The target was a DUF6978 family protein from Lactobacillus, and the sequence used may represent a single domain of it.

Target sequence: MYNLDNLTDSEVKLLISESKHALKDLAFNITLGKFKLDKKLISNNNNIEYRFCAYRGSWAPKYSIHIRFEENNLHLVRLCINGLKHHNHDKTIVSGNHIHIYTTSSGSYEEYAYELSNFPFDKNKDLGAALDDFMCYTHIK

Starting binder, a 64-residue miniprotein: DEEFIYEDFLEEYYKSKGAESADVRLLRDGNYKVEYEKNGKYYKIILTKKQIEDLMEKYKKELQ

Co-folded model of the target and the binder:
């Protein structure tokens, strides 16, 4: 049983790698311009529920994709492309192309951001291709 | 659906006020964090649902 308000980094890695499925087939028609996705996921291994979301708004080609816990709205993973630079609590700064991962290692929940270089994401991909990569990374099917 | 409405509005609003980029995030307590860059400077503000709704009303009137 996980405490979703205080996950260890090891637990976070396990939850990212764990298979998750939507209640209904994930079929989405990615339109030009503004786009939003919001689907419920359920872990195949436990009772954990997620919201799987994607958003592209007024700042093309800016977009984001995330999963968050239904229970507490804390983000497990969030990919940000062509967005703002992010300032982590430890004062590191990452570019507008980064991935946030849940951590409590600094003492409280933080969406700690990393540059994409060590992750299977490509800042040059459009939202549709990035959704495929994100689903692969988080094991959504 | 309500969260996407607020996020979409806030991005549009700050773009209309000269922001070069903006990011909006729903916080655990139900408030929204807006981060934006304008003229090379970084800004952060926390808004309640009510503050956003008030801002939406004001912006709607500005466009008329």
């Amino acid at each position: 049983m996980y405490n979703l308000d205080n996950l260890t980094d090891s637990e976070v890695k396990l939850l990212i790698s764990e298979s998750k499925h939507a209640l209904k087939d994930l079929a989405f028609n990615i339109t030009l311009g503004k786009f939003k996705l919001d689907k419920k996921l359920i872990s195949n291994n436990n009772n954990i529920e997620y919201r799987f979301c994607a958003y592209r708004g007024s700042w093309a080609p800016k977009y984001s994709i995330h999963i968050r816990f239904e229970e507490n709205n804390l983000h497990l993973v969030r990919l940000c492309i062509n967005g703002l630079k992010h300032h982590n609590h430890d004062k590191t700064i990452v570019s507008g192309n980064h991935i946030h991962i849940y951590t409590t290692s600094s003492g409280s929940y933080e969406e700690y951001a990393y540059e994409l270089s060590n992750f299977p994401f490509d800042k040059n991909k459009d939202l549709g291709a990035a959704l495929d990569d994100f689903m692969c990374y988080t094991h959504i099917k | 659906d309500e969260e996407f409405i607020y996020e979409d509005f806030l991005e549009e609003y700050y773009k209309s006020k000269g922001a070069e980029s903006a990011d909006v995030r729903l916080l655990r307590d139900g408030n929204y964090k807006v981060e934006y860059e304008k003229n090379g400077k970084y800004y952060k503000i926390i808004l309640t649902k009510k503050q956003i709704e008030d801002l939406m009303e004001k912006y709607k009137k500005e466009l008329q």

The site spread across several target strands and their adjoining loops. The binder's first helix lay against target K34, K36, Y55 and W59, while its first strand ran past target K62, L84, H75 and L74. All structures and binding outcomes described here were computational estimates, and none was measured. Each mutant was compared with the parent sequence, meaning the best design up to that point.

## E20G in the first strand

The change E20G left predicted affinity about the same, and the parent sequence was kept. Binder E20 had made a backbone hydrogen bond to target W59, whereas glycine made no steady contact. The binder's helix also lost contacts with target K34, S58 and W59. These losses did not explain the unchanged outcome, though they suggested that some contacts were dispensable.

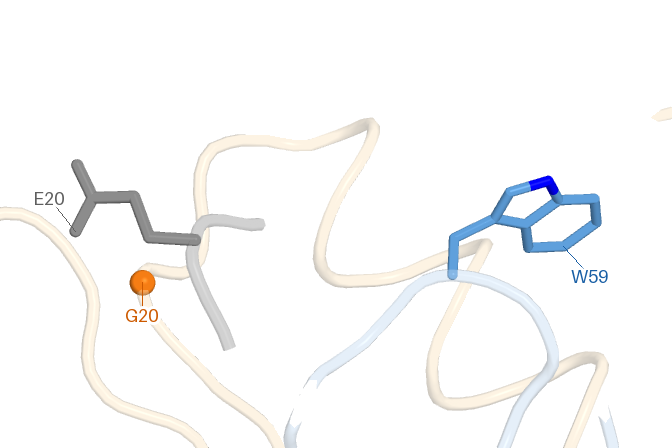
E20G beside target W59, with the old side chain gray, the new one orange and target residues blue. The close-ups each come from a single predicted structure, whose polar contacts are dashed; the discussion ignores those that don't recur across predictions.

## L26I in the first strand

The L26I mutant was expected to be a stronger binder and became the parent sequence. Leucine had made no steady contact, and isoleucine only grazed target R68 and N73, while binder E12 lost its salt bridge to target K34. So little new contact could hardly account for the gain. Isoleucine branches at its beta carbon and favors strands, so it may have steadied the binder's backbone.

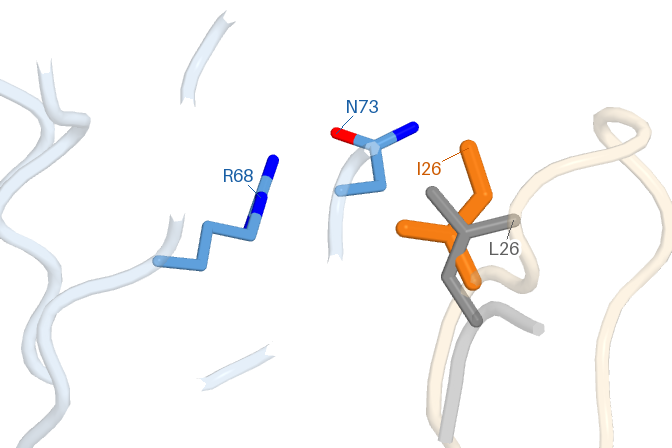
L26I with target R68 and N73.

## A22F in the first strand

A22F was predicted to destabilize the complex and was discarded. Binder A22 had rested on target W59, its backbone hydrogen-bonded to target K62. Phenylalanine instead lay against target L84 and formed a backbone hydrogen bond with target K85. The binder shifted, gaining some helix contacts but losing the salt bridge from its E3 to target R68. The ring probably did not fit where the methyl group had been.

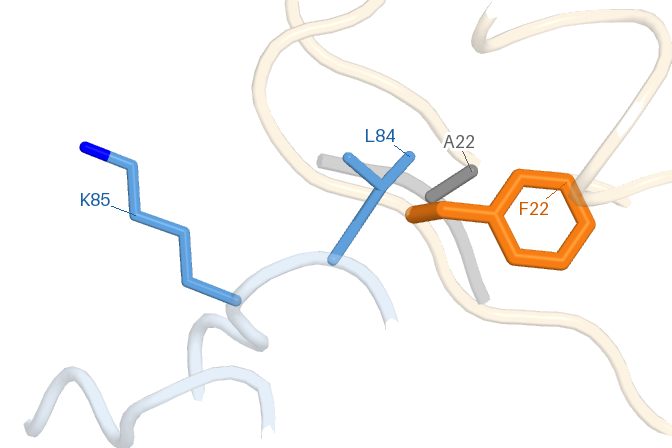
A22F with target L84 and K85, the old binder laid onto the new pose.

## A19I in the loop after the first helix

Predicted affinity was lower with A19I, which was not retained. Alanine had touched target W59, but isoleucine found no steady partner, and binder S21 lost its packing against target L84. A branched side chain may have kept this loop from settling against the tryptophan.

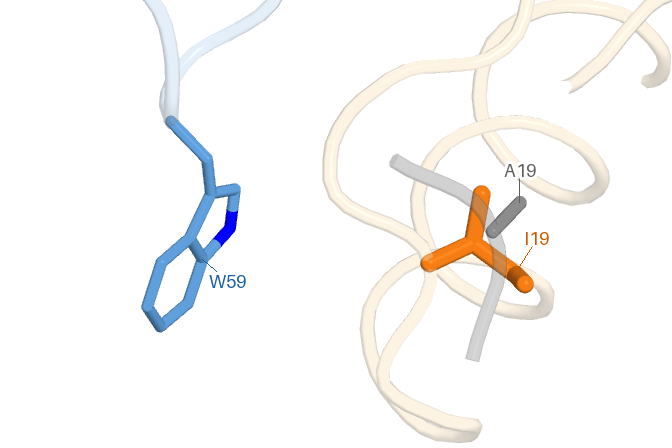
A19I beside target W59.

## S21L and A22L in the first strand

The mutant combining S21L and A22L was expected to be a much weaker binder, and both changes were dropped. Binder L21 still touched target L84 but could not replace serine's hydrogen bond to that residue's backbone. Binder L22 left target W59 and K62 for K85 and H87. The binder moved, forming new salt bridges but losing those to target R68 and K34. Neither change could be blamed alone, although the shift recalled that seen with A22F.

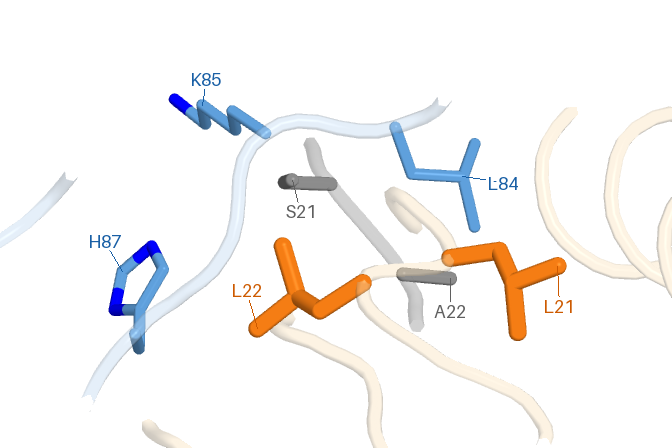
S21L and A22L with target L84, K85 and H87, the old binder laid onto the new pose.

## R28V in the first strand

R28V was predicted to destabilize the complex greatly and was rejected. Binder R28 had formed a salt bridge with target D5, which a short, uncharged valine could not do. The mutant could not be placed reliably on the target, so the importance of this charge pair remained an inference.

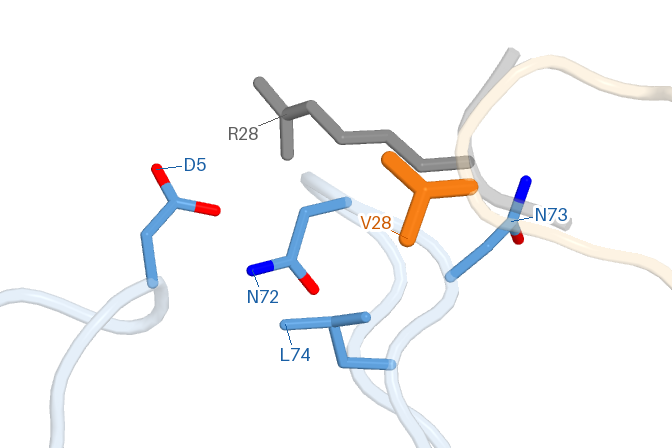
R28V with target D5, N72, N73 and L74.

## D23K in the first strand

With D23K, predicted affinity was far lower, and the parent sequence stood. Binder D23 had paired with target K62 and lain against target L84. No trustworthy binding arrangement emerged for the mutant. Lysine would have brought a positive charge near target K62 and R78, plausibly turning attraction into repulsion.

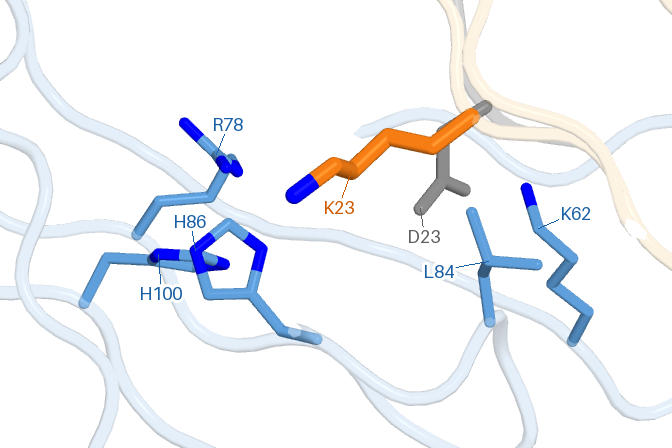
D23K with target K62, R78, L84, H86 and H100, the mutant laid onto the earlier design's pose.

## E11F in the first helix

E11F was predicted to stabilize the complex and was carried forward with L26I. Glutamate had lain against target Y55 and W59 and formed a salt bridge with target K62. Phenylalanine gave up that bridge but packed against all three residues, and its backbone hydrogen-bonded to target W59. Salt bridges also appeared from binder D23 to target R78 and from binder E37 to target K85. A ring probably suited this patch of two aromatic residues and a lysine's hydrocarbon stem better than a carboxylate did.

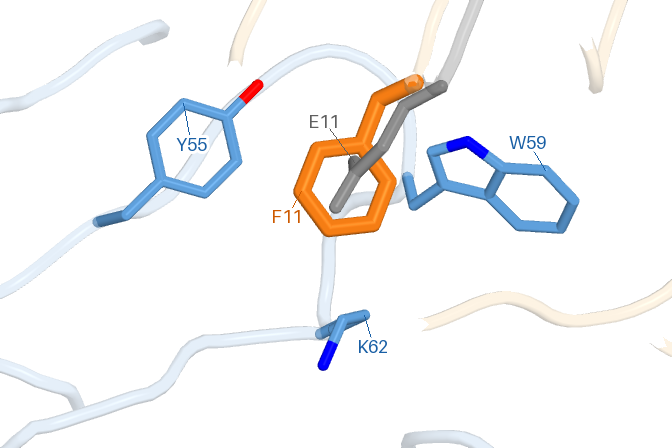
E11F with target Y55, W59 and K62.

## A22F in a second background

Introduced alongside binder F11, A22F gave a much lower predicted affinity and was set aside. Position 22 again exchanged target W59 for L84 and the backbone of K85. The binder shifted, bringing its F11 and K15 onto target L84 and breaking the salt bridges from its E3 to target K36 and R51. Bulk at this one position apparently displaced distant parts of the interface.

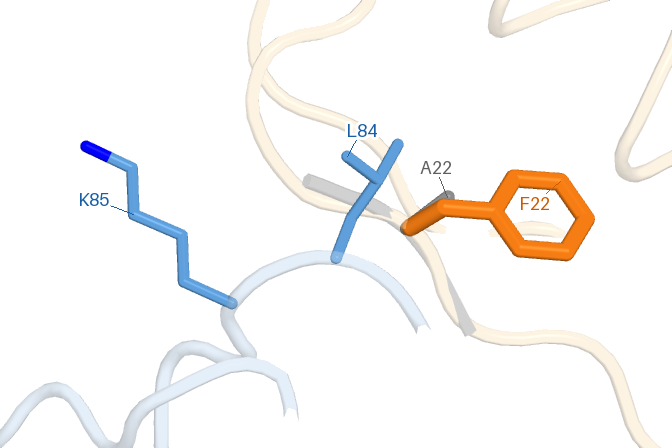
A22F with target L84 and K85, the old binder laid onto the new pose.

## K15L in the first helix

The K15L mutant was expected to be a far weaker binder and was not kept. Binder K15 had lain along target W59 and donated a hydrogen bond to the backbone of target S58. Leucine offered a nonpolar surface but had neither the reach nor the donor group. That was a likely cause, though the mutant's position on the target was too uncertain to confirm it.

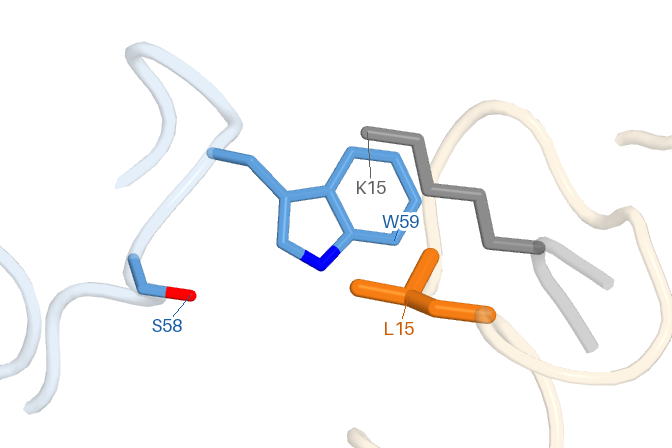
K15L with target S58 and W59.

## E3Q in the first helix

E3Q was predicted to destabilize the complex severely, so glutamate stayed. Although close to the like charge of target D38, binder E3 had formed salt bridges with target K36, R51 and R68. Glutamine managed only a hydrogen bond to R68, and binder E7 lost its contacts with target K36 and Y55. Because the two side chains are nearly the same size, the result pointed to a need for negative charge.

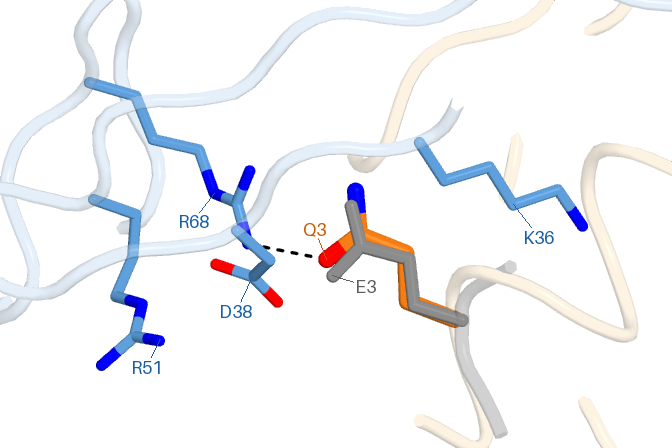
E3Q with target K36, D38, R51 and R68.

## Y36R in the second strand

Predicted affinity was higher with Y36R, which joined the parent sequence. Both tyrosine and arginine at this binder position only brushed target L84. Elsewhere, binder R28 gained packing against target N72, and binder E37 lost packing against target L84. These small differences did not explain the improvement.

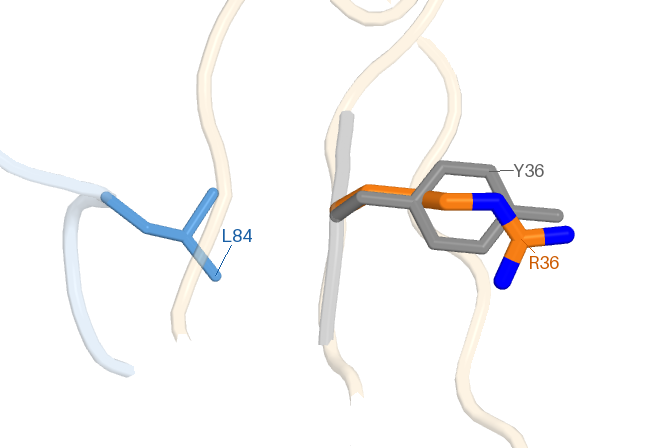
Y36R beside target L84.

## F11E in the first helix

Restoring glutamate with F11E produced what was expected to be a much weaker binder, and phenylalanine was retained. Binder E11 touched target Y55 and W59, hydrogen-bonded to Y55 and recovered its salt bridge with target K62. However, binder D8 lost its hold on target Y55, and binder D23 lost its bridge to target R78. The reversal supported the view that aromatic packing was worth more here than a charge pair.

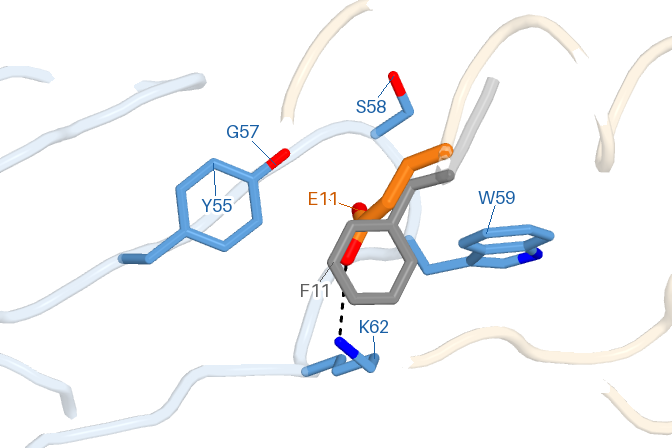
F11E with target Y55, G57, S58, W59 and K62.

## A22F in a third background

With binder R36 present, A22F was predicted to destabilize the complex strongly, and alanine remained. Phenylalanine lost alanine's contact with target W59 and merely skimmed target K62 and L84. Binder E3 and E7 both lost salt bridges to target K36. Similar outcomes in different backgrounds suggested that the limit on size belonged to the position itself.

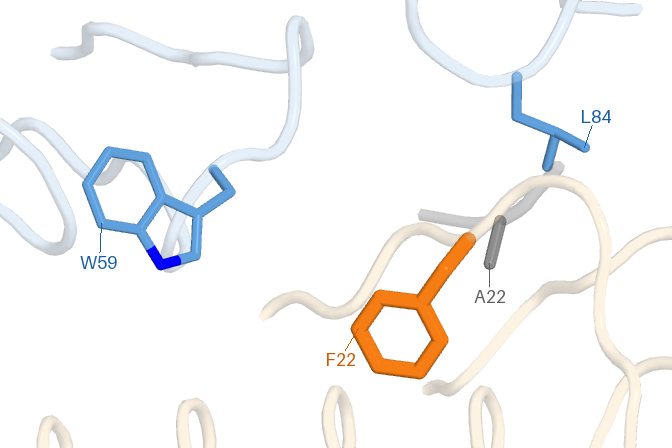
A22F with target W59 and L84.

## D23E in the first strand

The D23E mutant had a lower predicted affinity and was discarded. Like aspartate, glutamate formed salt bridges with target K62 and R78 and touched target L84. Only the packing of binder R28 against target N72 was lost, so the contacts offered little explanation. The longer side chain may have paid more in lost flexibility to make the same pairs.

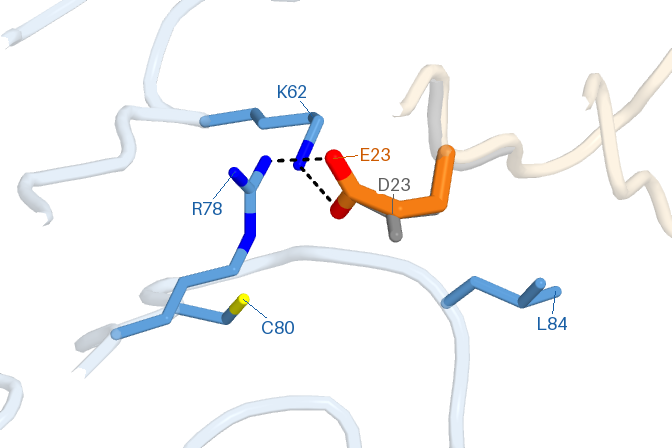
D23E with target K62, R78, C80 and L84.

## F11W in the first helix

F11W was expected to give a far weaker binder and was not adopted. Phenylalanine had fitted against target Y55, W59 and K62, but the tryptophan mutant yielded no dependable model of the complex. Aromatic character alone was apparently not enough, and the double ring may have been too large for the space.

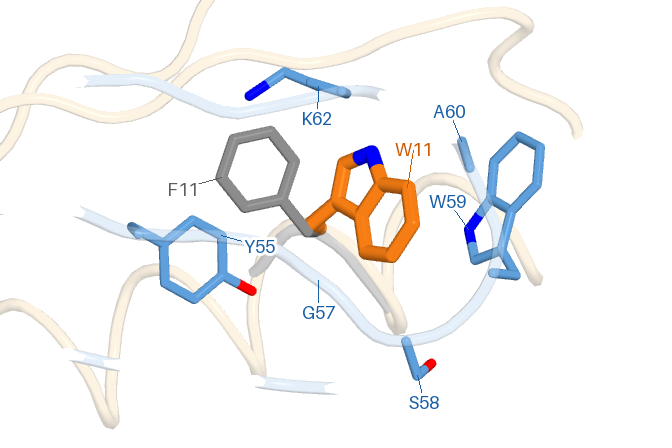
F11W with target Y55, G57, S58, W59, A60 and K62.

## K15R in the first helix

Predicted affinity was essentially unchanged by K15R, so the parent sequence kept lysine. Arginine preserved both the packing on target W59 and the hydrogen bond to the backbone of target S58, although a few contacts elsewhere lapsed. Taken with K15L, this suggested that the position needed a long side chain ending in a positively charged hydrogen-bond donor.

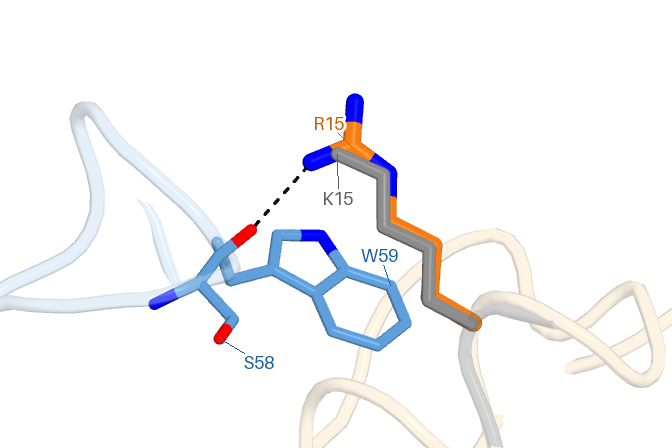
K15R with target S58 and W59.

## E3K in the first helix

E3K was predicted to destabilize the complex greatly and was rejected. The salt bridges from binder E3 to target K36 and R68 disappeared, leaving lysine near the like charge of R68. Binder E7 also lost its bridge to target K36. As with E3Q, the likely cause was the removal of an acid from a basic patch.

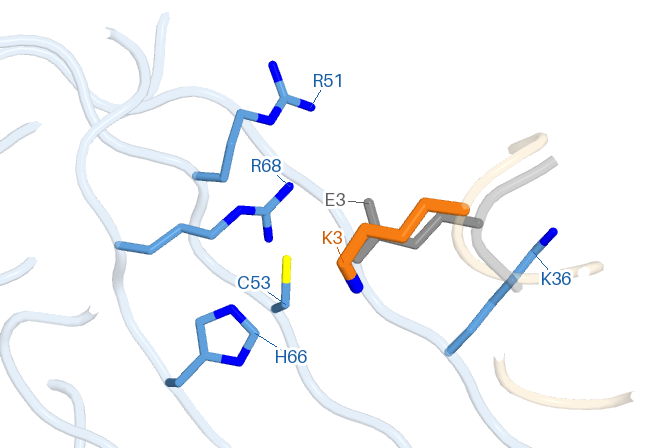
E3K with target K36, R51, C53, H66 and R68.

## L27I and E35D in the first and second strands

The mutant carrying L27I and E35D was expected to be a stronger binder, and both changes were kept. Before and after, binder position 27 only grazed target N73, and position 35 only grazed target L84. The new contacts arose elsewhere: binder S21 hydrogen-bonded to the backbone of target L84, the backbone of binder I26 bonded to target H75, and binder Y42 packed on target H87. Packing against target E111 and N72 was lost. The strands may have settled more favorably, but neither change could be credited alone.

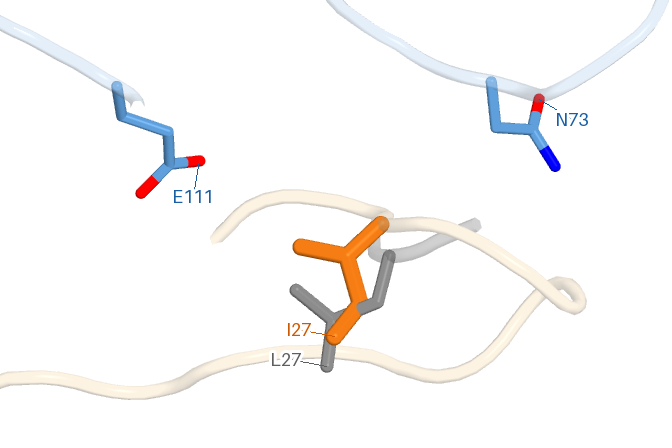
L27I with target N73 and E111.

## The resulting design and its interface

The best design combined E11F, L26I, L27I, E35D and Y36R. Its predicted affinity was far higher than that of the starting binder, and its interface was modelled with confidence.

Final sequence: DEEFIYEDFLFEYYKSKGAESADVRIIRDGNYKVDREKNGKYYKIILTKKQIEDLMEKYKKELQ

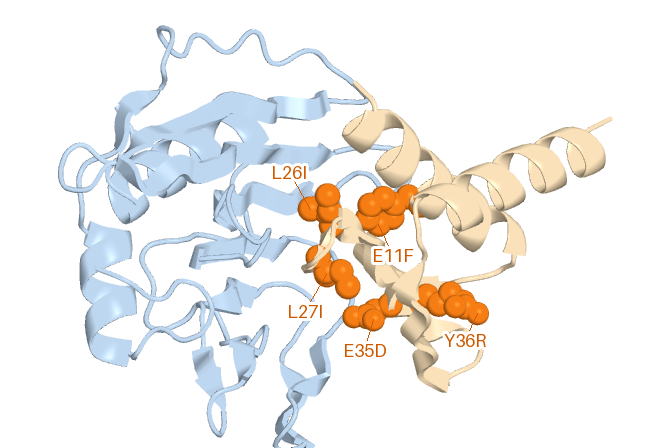
The whole final complex, with the target pale blue, the binder pale orange and side chains that differ from the start shown as orange spheres.

The predictions favored a binder that matched the target's charges. Binder position 3 needed an acid facing target K36, R51 and R68, and position 23 did best with aspartate between target K62 and R78. Arginine at binder position 28 was favored opposite target D5.

Around target W59, the predictions favored close control of size: phenylalanine at binder position 11, lysine or arginine at 15 to reach the backbone of target S58, and alanine at 19 and 22. Binder F4, E7 and D8 covered the neighboring target residues K34, K36 and Y55, though they were never varied. Isoleucine at binder position 26 and arginine at 36 were preferred for less evident reasons, as were I27 and D35 as a pair.

The changes to avoid, by these predictions, were removing or reversing the charges at binder positions 3, 15, 23 and 28, placing glutamate or tryptophan at 11, and adding bulk at 19 or 22.